Redesigning a minibinder against phospholipase D

The target is phospholipase D from a candidate division KSB1 bacterium: MKAIEPTYNWQTAIVDPIVGSSFFDKAAHMIDNARESISICIFTARYYRGQSRNPINSLFNALRRAANRGVDVRILLNQNFSDSQADLHNRFITQYFKAKNFQAAMGGKSTRIHAKLILIDNHITIIGSHNYSARAHKTNFESSVIIKSPEITLFFINEFERLWKSRMLIPGKVTQ

The starting minibinder is: DDDSSLEVEVFVFVPDGADSDDAAEIILSIVRQVLENLEKNGYDPSNAVIKIKIGFPKNADDS

Backbone model:
Amino acid sequence: MKAIEPTYNWQTAIVDPIVGSSFFDKAAHMIDNARESISICIFTARYYRGQSRNPINSLFNALRRAANRGVDVRILLNQNFSDSQADLHNRFITQYFKAKNFQAAMGGKSTRIHAKLILIDNHITIIGSHNYSARAHKTNFESSVIIKSPEITLFFINEFERLWKSRMLIPGKVTQ
Amino acid sequence: DDDSSLEVEVFVFVPDGADSDDAAEIILSIVRQVLENLEKNGYDPSNAVIKIKIGFPKNADDS
């Protein structure tokens, strides 16, 4: 009953748990230091217009600042077929943040996106358990980790690129 | 210079066919367990250095 064991690529990295600070503020700080690219997977997200002090908005504002610096920002949001309000919030993100260097899209209809990932500059992986909503921001530090590793980040980038290729596109639209 | 800092090393296998959701959940779950165990045993998790060793399946032509 022995199967052939797969061969593995082993990677070692230091894990930095987010301790004593909110996920959103720490993530925004790391986004402000990004230089080349940011790729995000998120299950549900909401932007709270008019709430300048809302910590979830600080994450999106940092993403906006990164795009304005020329950083390639991409956000892939899950389609939430079973929760129409979450779906509306995700769709709002894709419309509100359309900008040069800032692409936001819904995932493909046959694809599920549950992970909360922020991939920065091809060597930083942030893994959280938080959706980007006011209810979720109460979660403590044990729910998020920062891993600085080009090899581990490459795994997640490759998965992101597969999901990105299957994203929902506007039918019949041709861009230059 | 004694053992004021704690180094913890964990081994994680990412199963063949795992996607980013699977890998992310595995990593988070293990790190959370490490942090909880450190607190239960009276250590400050913020003083620990957590090393993770993650095995990803190789592609056939990746040798």

Every structure and every verdict on binding here comes from computation, not from experiment.

Mutant 1. We begin with I27T, made in the starting design, which is our parent until a mutant overtakes it. Ile27, on the binder's helix, rests against target Ile127 and Phe156. The binder with I27T is predicted to be a far weaker hit than the parent, with no reliable bound arrangement. Threonine is shorter and carries a hydroxyl, which probably suits this greasy patch poorly.

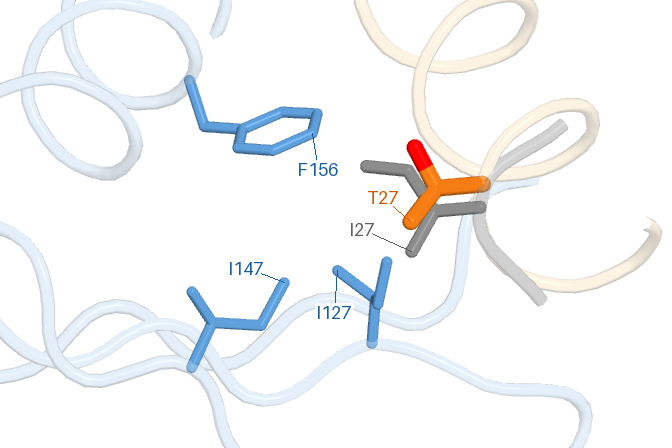
I27T, with the old side chain in gray, the new one in orange, and target Ile127, Ile147 and Phe156 in blue. Throughout, dashed lines are the polar contacts of just the one model drawn; the text follows the consensus of the predictions, so the two can differ.

Mutant 2. Next come V14I and I50T. Val14, on the binder's first strand, grazes target Tyr8, while Ile50, on the second, meets target Val15 through both packing and a backbone hydrogen bond. The pair is predicted to reduce affinity, and the binder's placement becomes uncertain. Added polarity beside Val15 may be responsible, though neither swap is tested alone.

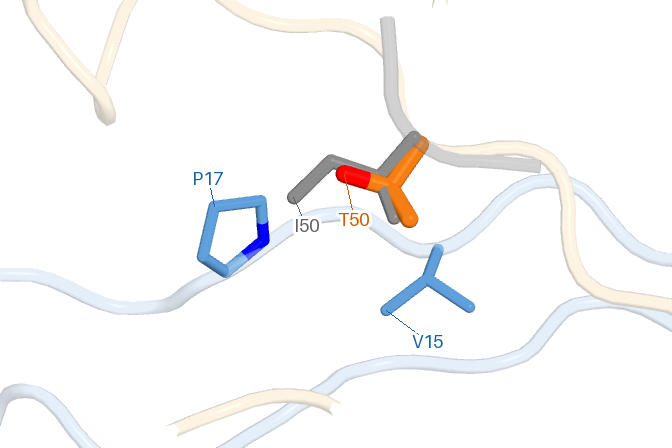
I50T beside target Val15 and Pro17.

Mutant 3. Now take D19A, I54D and F56M. The binder's loop residue Asp19 brushes target Phe155 and Glu159. Its strand residues Ile54 and Phe56 pair with the backbone of target Gln11 and Asn9, respectively, and both touch Ile152. In the prediction, these swaps badly hinder binding, and no clear complex forms. A charge against nonpolar Ile152 is one plausible cause.

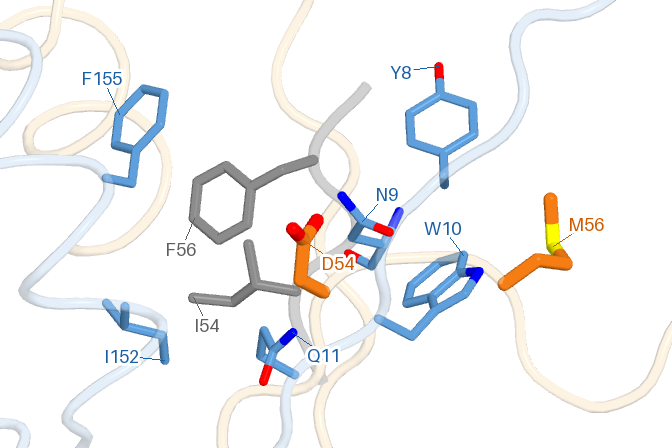
F56M and I54D, overlaid on the parent's pose, near target Asn9, Gln11, Ile152 and Phe155.

Mutant 4. Here V12R joins A23G. Val12 on the binder's first strand hardly reaches target Trp10, and Ala23 on its helix sits against target Phe155 and Phe156. This binder is modelled as a much weaker hit, without a dependable position on the target. Glycine removes a packing methyl group and tends to loosen helices, although the arginine could also contribute.

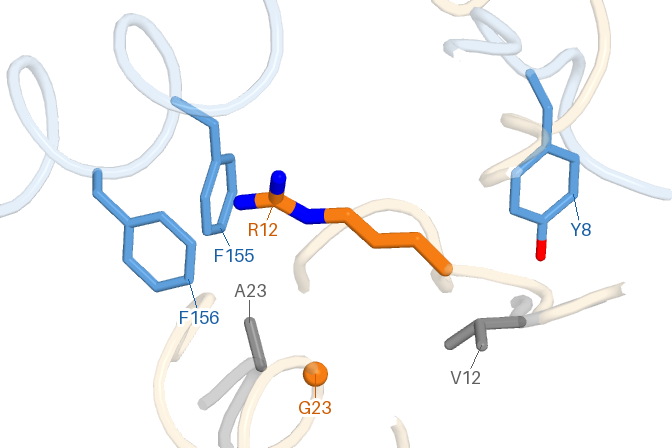
A23G and V12R, overlaid on the parent's pose, with target Tyr8, Phe155 and Phe156.

Mutant 5. Consider S20R with S46D. Ser20 on the binder's helix touches target Phe156 and Glu159, whereas Ser46, in a loop, has no lasting partner. These swaps are predicted to reduce affinity sharply. We get no trustworthy structure, so we can only suspect that arginine is hard to accommodate here, even with a glutamate nearby.

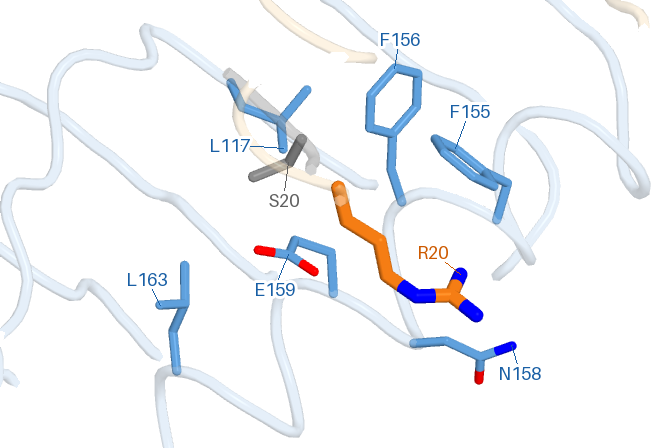
S20R among target Leu117, Phe156, Glu159 and Leu163.

Mutant 6. This one combines I27T and F56M. The binder's Ile27 leans on target Ile127 and Phe156, and its Phe56 on target Gln11, Ile152 and Phe155. The combination is expected to hinder binding severely, and the bound geometry is unresolved. Since I27T alone already produces a large predicted loss, we learn little about the methionine.

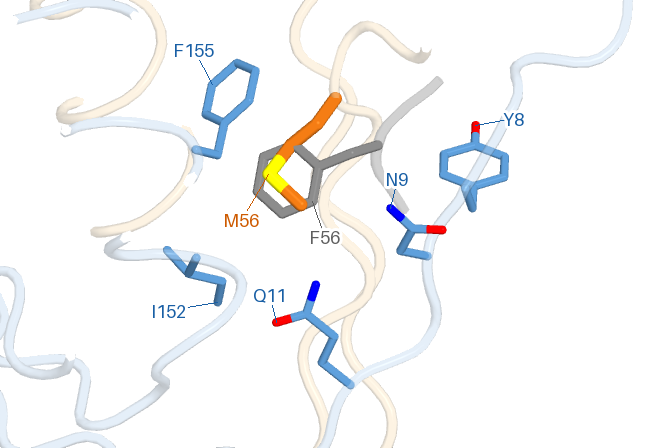
F56M near target Gln11, Ile152 and Phe155.

Mutant 7. We turn to V31A and D62L. Val31 on the binder's helix contacts target Val15 and Val145, and Asp62 in its tail holds on to nothing consistently. The computed result is a far weaker hit that does not settle into place. Trimming valine to alanine may leave a gap between nonpolar surfaces, but we cannot exclude an effect of the tail.

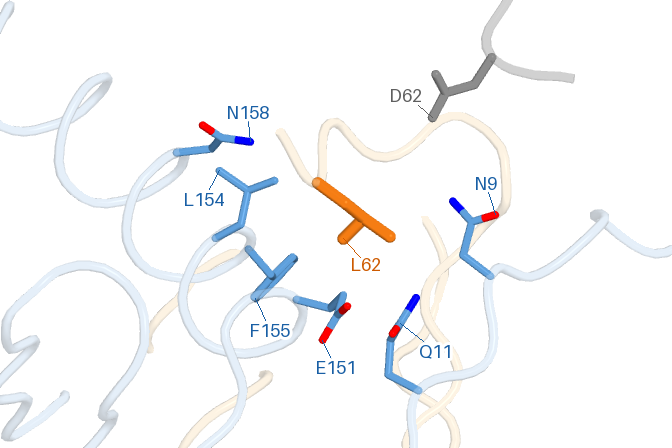
D62L, overlaid on the parent's pose, with target Glu151, Leu154, Phe155 and Asn158.

Mutant 8. The swaps are R32K and I54T. The binder's helical Arg32 skims target Glu142, and its Ile54 lies against target Ile152 while bonding to the Gln11 backbone. Predicted affinity falls steeply, with no convincing docked arrangement. Lysine keeps the charge at a marginal contact, so the likelier trouble is a hydroxyl beside Ile152.

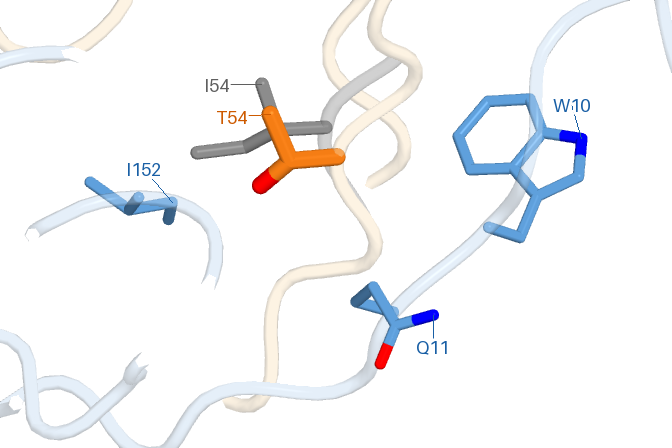
I54T with target Trp10, Gln11 and Ile152.

Mutant 9. Now we have R32H, I54M and G55T. Binder Arg32 and Ile54 start from those same contacts, and neighbouring Gly55 lightly touches target Tyr8, Asn9 and Trp10. Together the swaps greatly hinder modelled binding and leave the interface undefined. A longer side chain at 54 or new bulk at 55 might disturb the strand pairing.

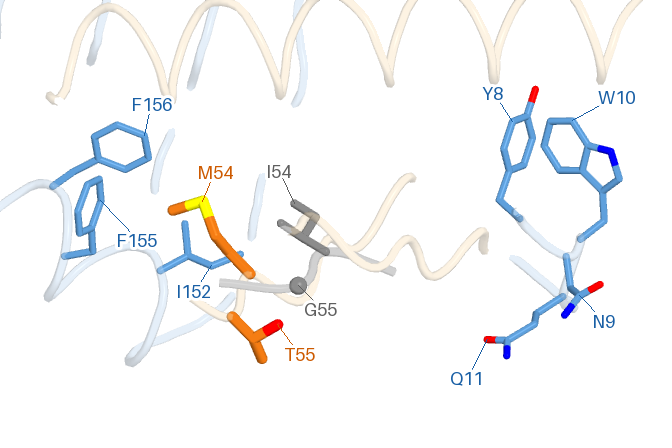
I54M and G55T along target Tyr8 to Gln11, with Ile152, Phe155 and Phe156.

Mutant 10. Take D19S, V31Q and K58V. Binder Asp19 just reaches target Phe155 and Glu159, and binder Val31 nestles against target Val15 and Val145. The binder's loop residue Lys58 runs along target Tyr8 and Asn9 and bonds to the Thr7 backbone. We get a far weaker predicted hit, with no firm placement. A polar amide between valines could be costly, though its effect is not isolated.

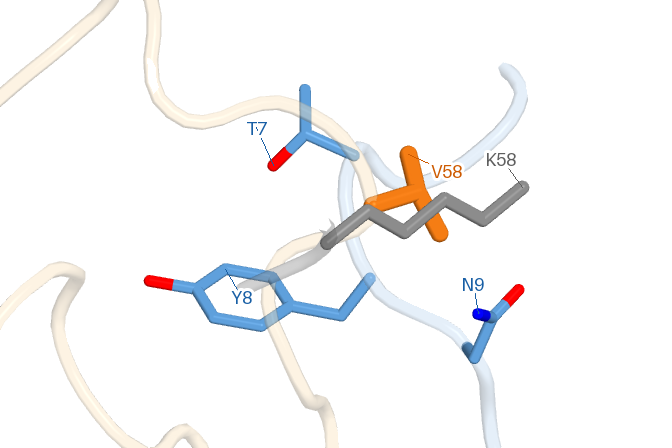
K58V alongside target Thr7, Tyr8 and Asn9.

Mutant 11. Here S46K accompanies K53S. The binder's Ser46 has no regular target contact, and Lys53 on its second strand lies against target Trp10. The pair is predicted to enhance affinity, so this mutant becomes the parent. Ser53 keeps the Trp10 contact and adds a hydrogen bond to target Thr12, while Lys46 finds no stable partner and binder Ile52 stops packing against target Ala13. The new bond may explain the gain, but the swaps are only seen together.

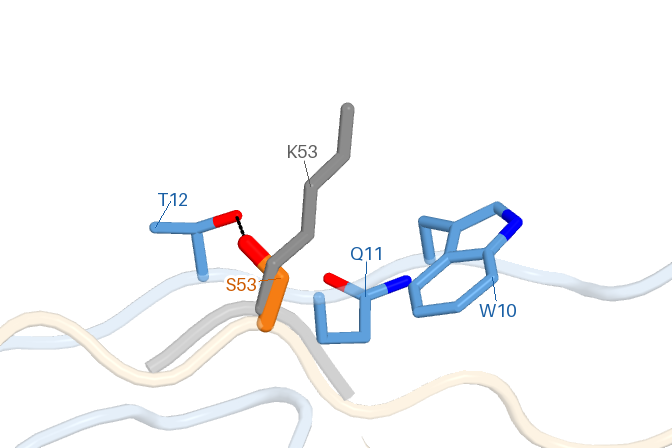
K53S with target Trp10, Gln11 and Thr12.

Mutant 12. Next are S20Q and I52L. Binder Ser20 meets target Phe156 and Glu159, while strand residue Ile52 touches target Val15 and bonds to the Ala13 backbone. These swaps are computed to hinder binding. Gln20 additionally reaches target Cys41, Leu117 and Leu163, and Leu52 keeps the old contacts. Binder Lys51 gains target Ile14, but binder Val31 loses Val15, so altered packing there may outweigh the extra reach.

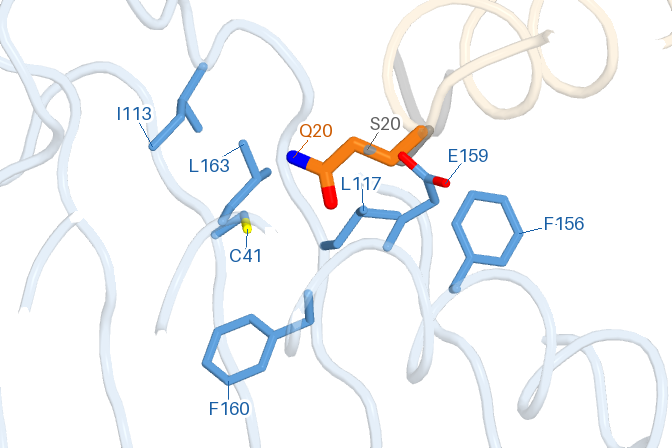
S20Q among target Cys41, Leu117, Phe156, Glu159 and Leu163.

Mutant 13. This mutant carries S20Q, V49I and I54V. Ser20 starts beside target Phe156 and Glu159, and on the binder's second strand, Val49 touches target Ile14 and Ile54 touches target Ile152. It is a weaker predicted hit than the parent. Gln20 extends as before, Val54 retains its partners, and binder Ala24 gains target Phe156. Ile49, however, loses hold of Ile14, which may contribute to the decline.

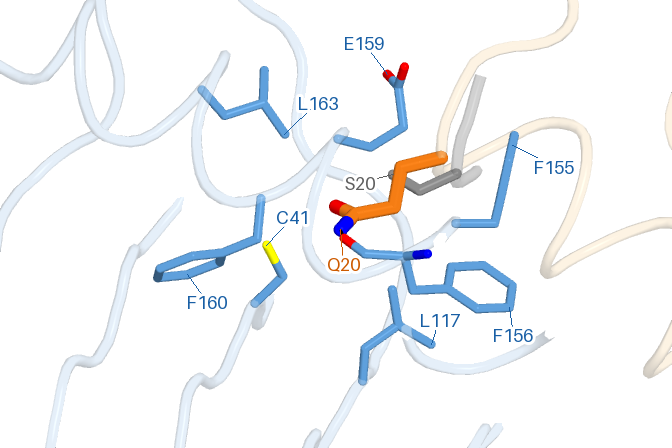
S20Q with target Cys41, Leu117, Phe156, Phe160 and Leu163.

Mutant 14. Now F11Y joins S20Q and I54V. Phe11 on the binder's first strand rests on target Trp10, and Ser20 and Ile54 begin as just described. The set is expected to reduce affinity. Tyr11 still meets Trp10, Val54 still meets target Ile152, and binder Gln20 and Ala24 make the same gains as last time. The contacts do not explain this loss.

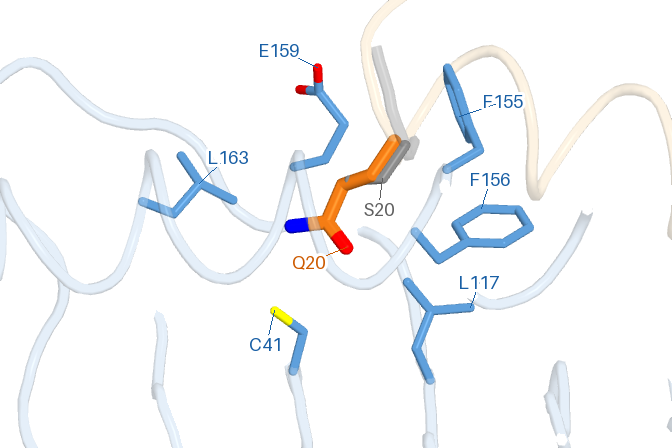
S20Q near target Cys41, Leu117, Phe155, Glu159 and Leu163.

Mutant 15. Consider D19N and F56I. Binder Asp19 grazes target Phe155, Glu159 and Arg162, and in this parent Phe56 covers target Gln11 and Phe155. In the model, the swaps hinder binding. Asn19 stays peripheral, while Ile56 keeps Phe155 and the backbone bond to target Asn9 but loses Gln11. An aromatic ring may span this surface better than a compact, branched side chain.

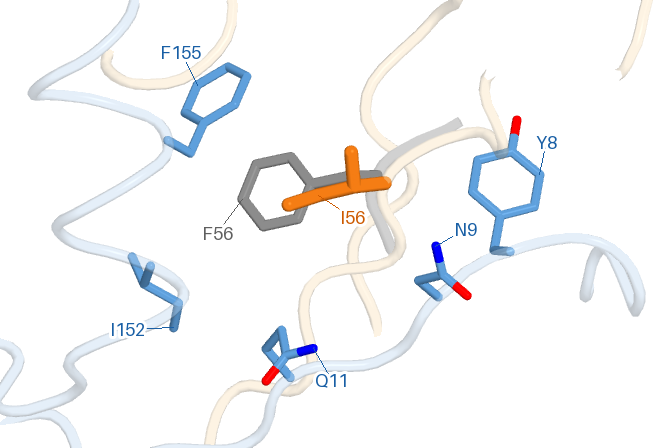
F56I beside target Asn9, Gln11, Ile152 and Phe155.

Mutant 16. The swaps here are F13K, S20Q, A24S and I54V. Phe13 on the binder's first strand lies on target Tyr8 and Trp10, and its helical Ala24 brushes target Ala115, Leu117, Ile127 and Phe156. Binder Ser20 still touches target Phe156 and Glu159, and Ile54 target Ile152. This is a stronger predicted hit, and all four swaps carry forward. Lys13 and Val54 preserve the old contacts, and Ser24 settles against Ile127 and Phe156. Gln20 adds target Cys41, Ala115, Leu117 and Leu163, plus a hydrogen bond from its backbone to Glu159. Because S20Q and I54V also appear in losing mutants, their companions probably matter, though we cannot separate F13K from A24S.

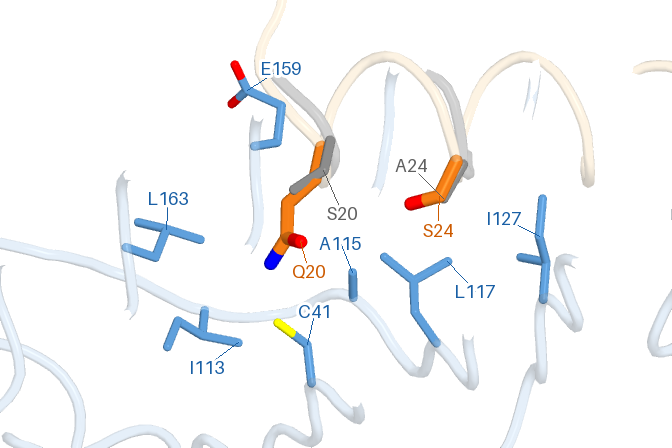
S20Q and A24S with target Cys41, Ala115, Leu117, Ile127, Glu159 and Leu163.

Mutant 17. We move to L28F, E36W and P57A. On the binder's helix, Leu28 contacts target Ile127, Ser129 and Val145, and Glu36 contacts target Phe141. Its strand residue Pro57 sits on target Tyr8. The trio is predicted to enhance affinity and gives us a new parent. Phe28 trades Val145 for target Gly128 and Ser143, Trp36 has no persistent partner, and Ala57 keeps Tyr8. Elsewhere, binder Asp21, Lys46 and Lys51 pick up target Ile113, Val19 and Ile14, respectively, while Gln20 loses target Ala115 and Ser24 loses its packing. The flat ring may fit well over the small residues Gly128 and Ser129, but no single swap can take the credit.

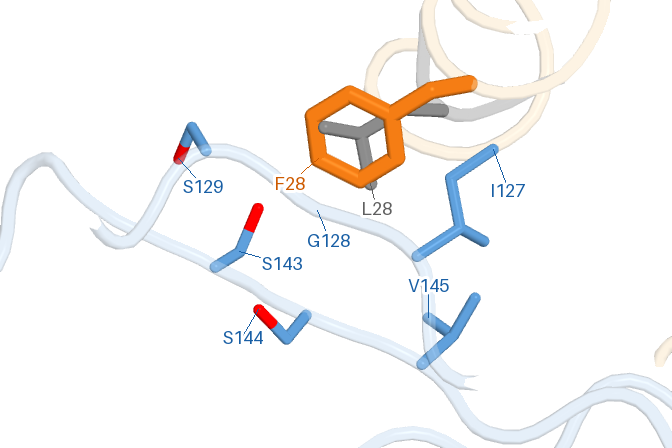
L28F with target Ile127, Gly128, Ser129, Ser143 and Val145.

Mutant 18. Now take Q20L. Binder Gln20 lies among target Cys41, Leu117, Phe156, Glu159 and Leu163, with its backbone bonded to Glu159. The swap is predicted to help binding, and it is kept. Leu20 gives up that bond and Phe156 but reaches target Phe160, while binder Ser24 regains Phe156 and binder Lys58 regains target Asn9. This largely nonpolar pocket probably prefers leucine to an amide that must shed water to enter.

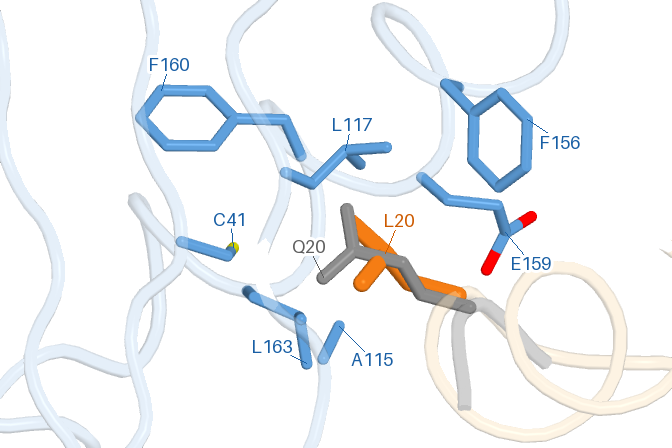
Q20L among target Cys41, Leu117, Phe156, Glu159, Phe160 and Leu163.

That last mutant is the best design overall, predicted to bind far better than the start and with a confidently modelled interface. It carries F13K, S20L, A24S, L28F, E36W, S46K, K53S, I54V and P57A.

Its sequence is: DDDSSLEVEVFVKVPDGADLDDASEIIFSIVRQVLWNLEKNGYDPKNAVIKISVGFAKNADDS

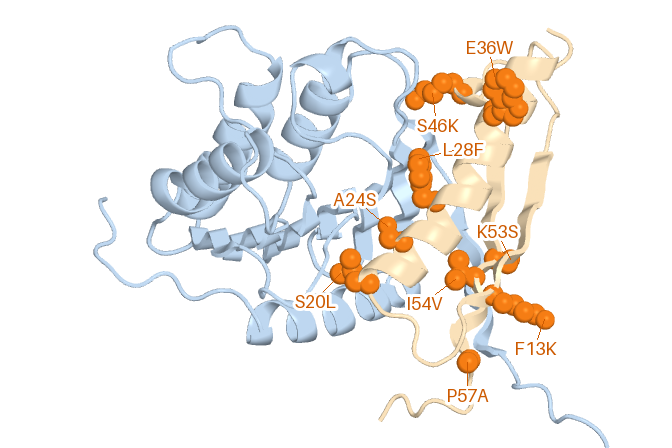
The whole final complex, with the target in pale blue, the binder in pale orange, and side chains that differ from the start as orange spheres.

So what does this target want? The predictions favor a helix with a largely nonpolar face. The clearest evidence supports leucine at binder position 20, against target Cys41, Leu117, Phe160 and Leu163, and isoleucine at 27, against target Ile127 and Phe156. Combined swaps more tentatively support binder Ala23, Phe28 and Val31. Binder Asp21, never varied, hydrogen bonds to the backbone of target His114 and Ala115.

The predictions also favor an extended segment whose positions 50, 52, 54, 56 and 58 pair with the target backbone from Val15 to Thr7. Here the best binder has isoleucine at 50 and 52, valine at 54 and an aromatic ring at 56, with Ser53 bonding to target Thr12. On the neighbouring strand, binder Phe11 and Lys13 cover target Trp10.

The clearest thing to avoid is threonine at 27. With less certainty, since they come mixed with other swaps, the predictions also argue against polar or charged side chains at 31, 50 and 54, arginine at 20, shrinking 23 or 31, and removing the ring at 56.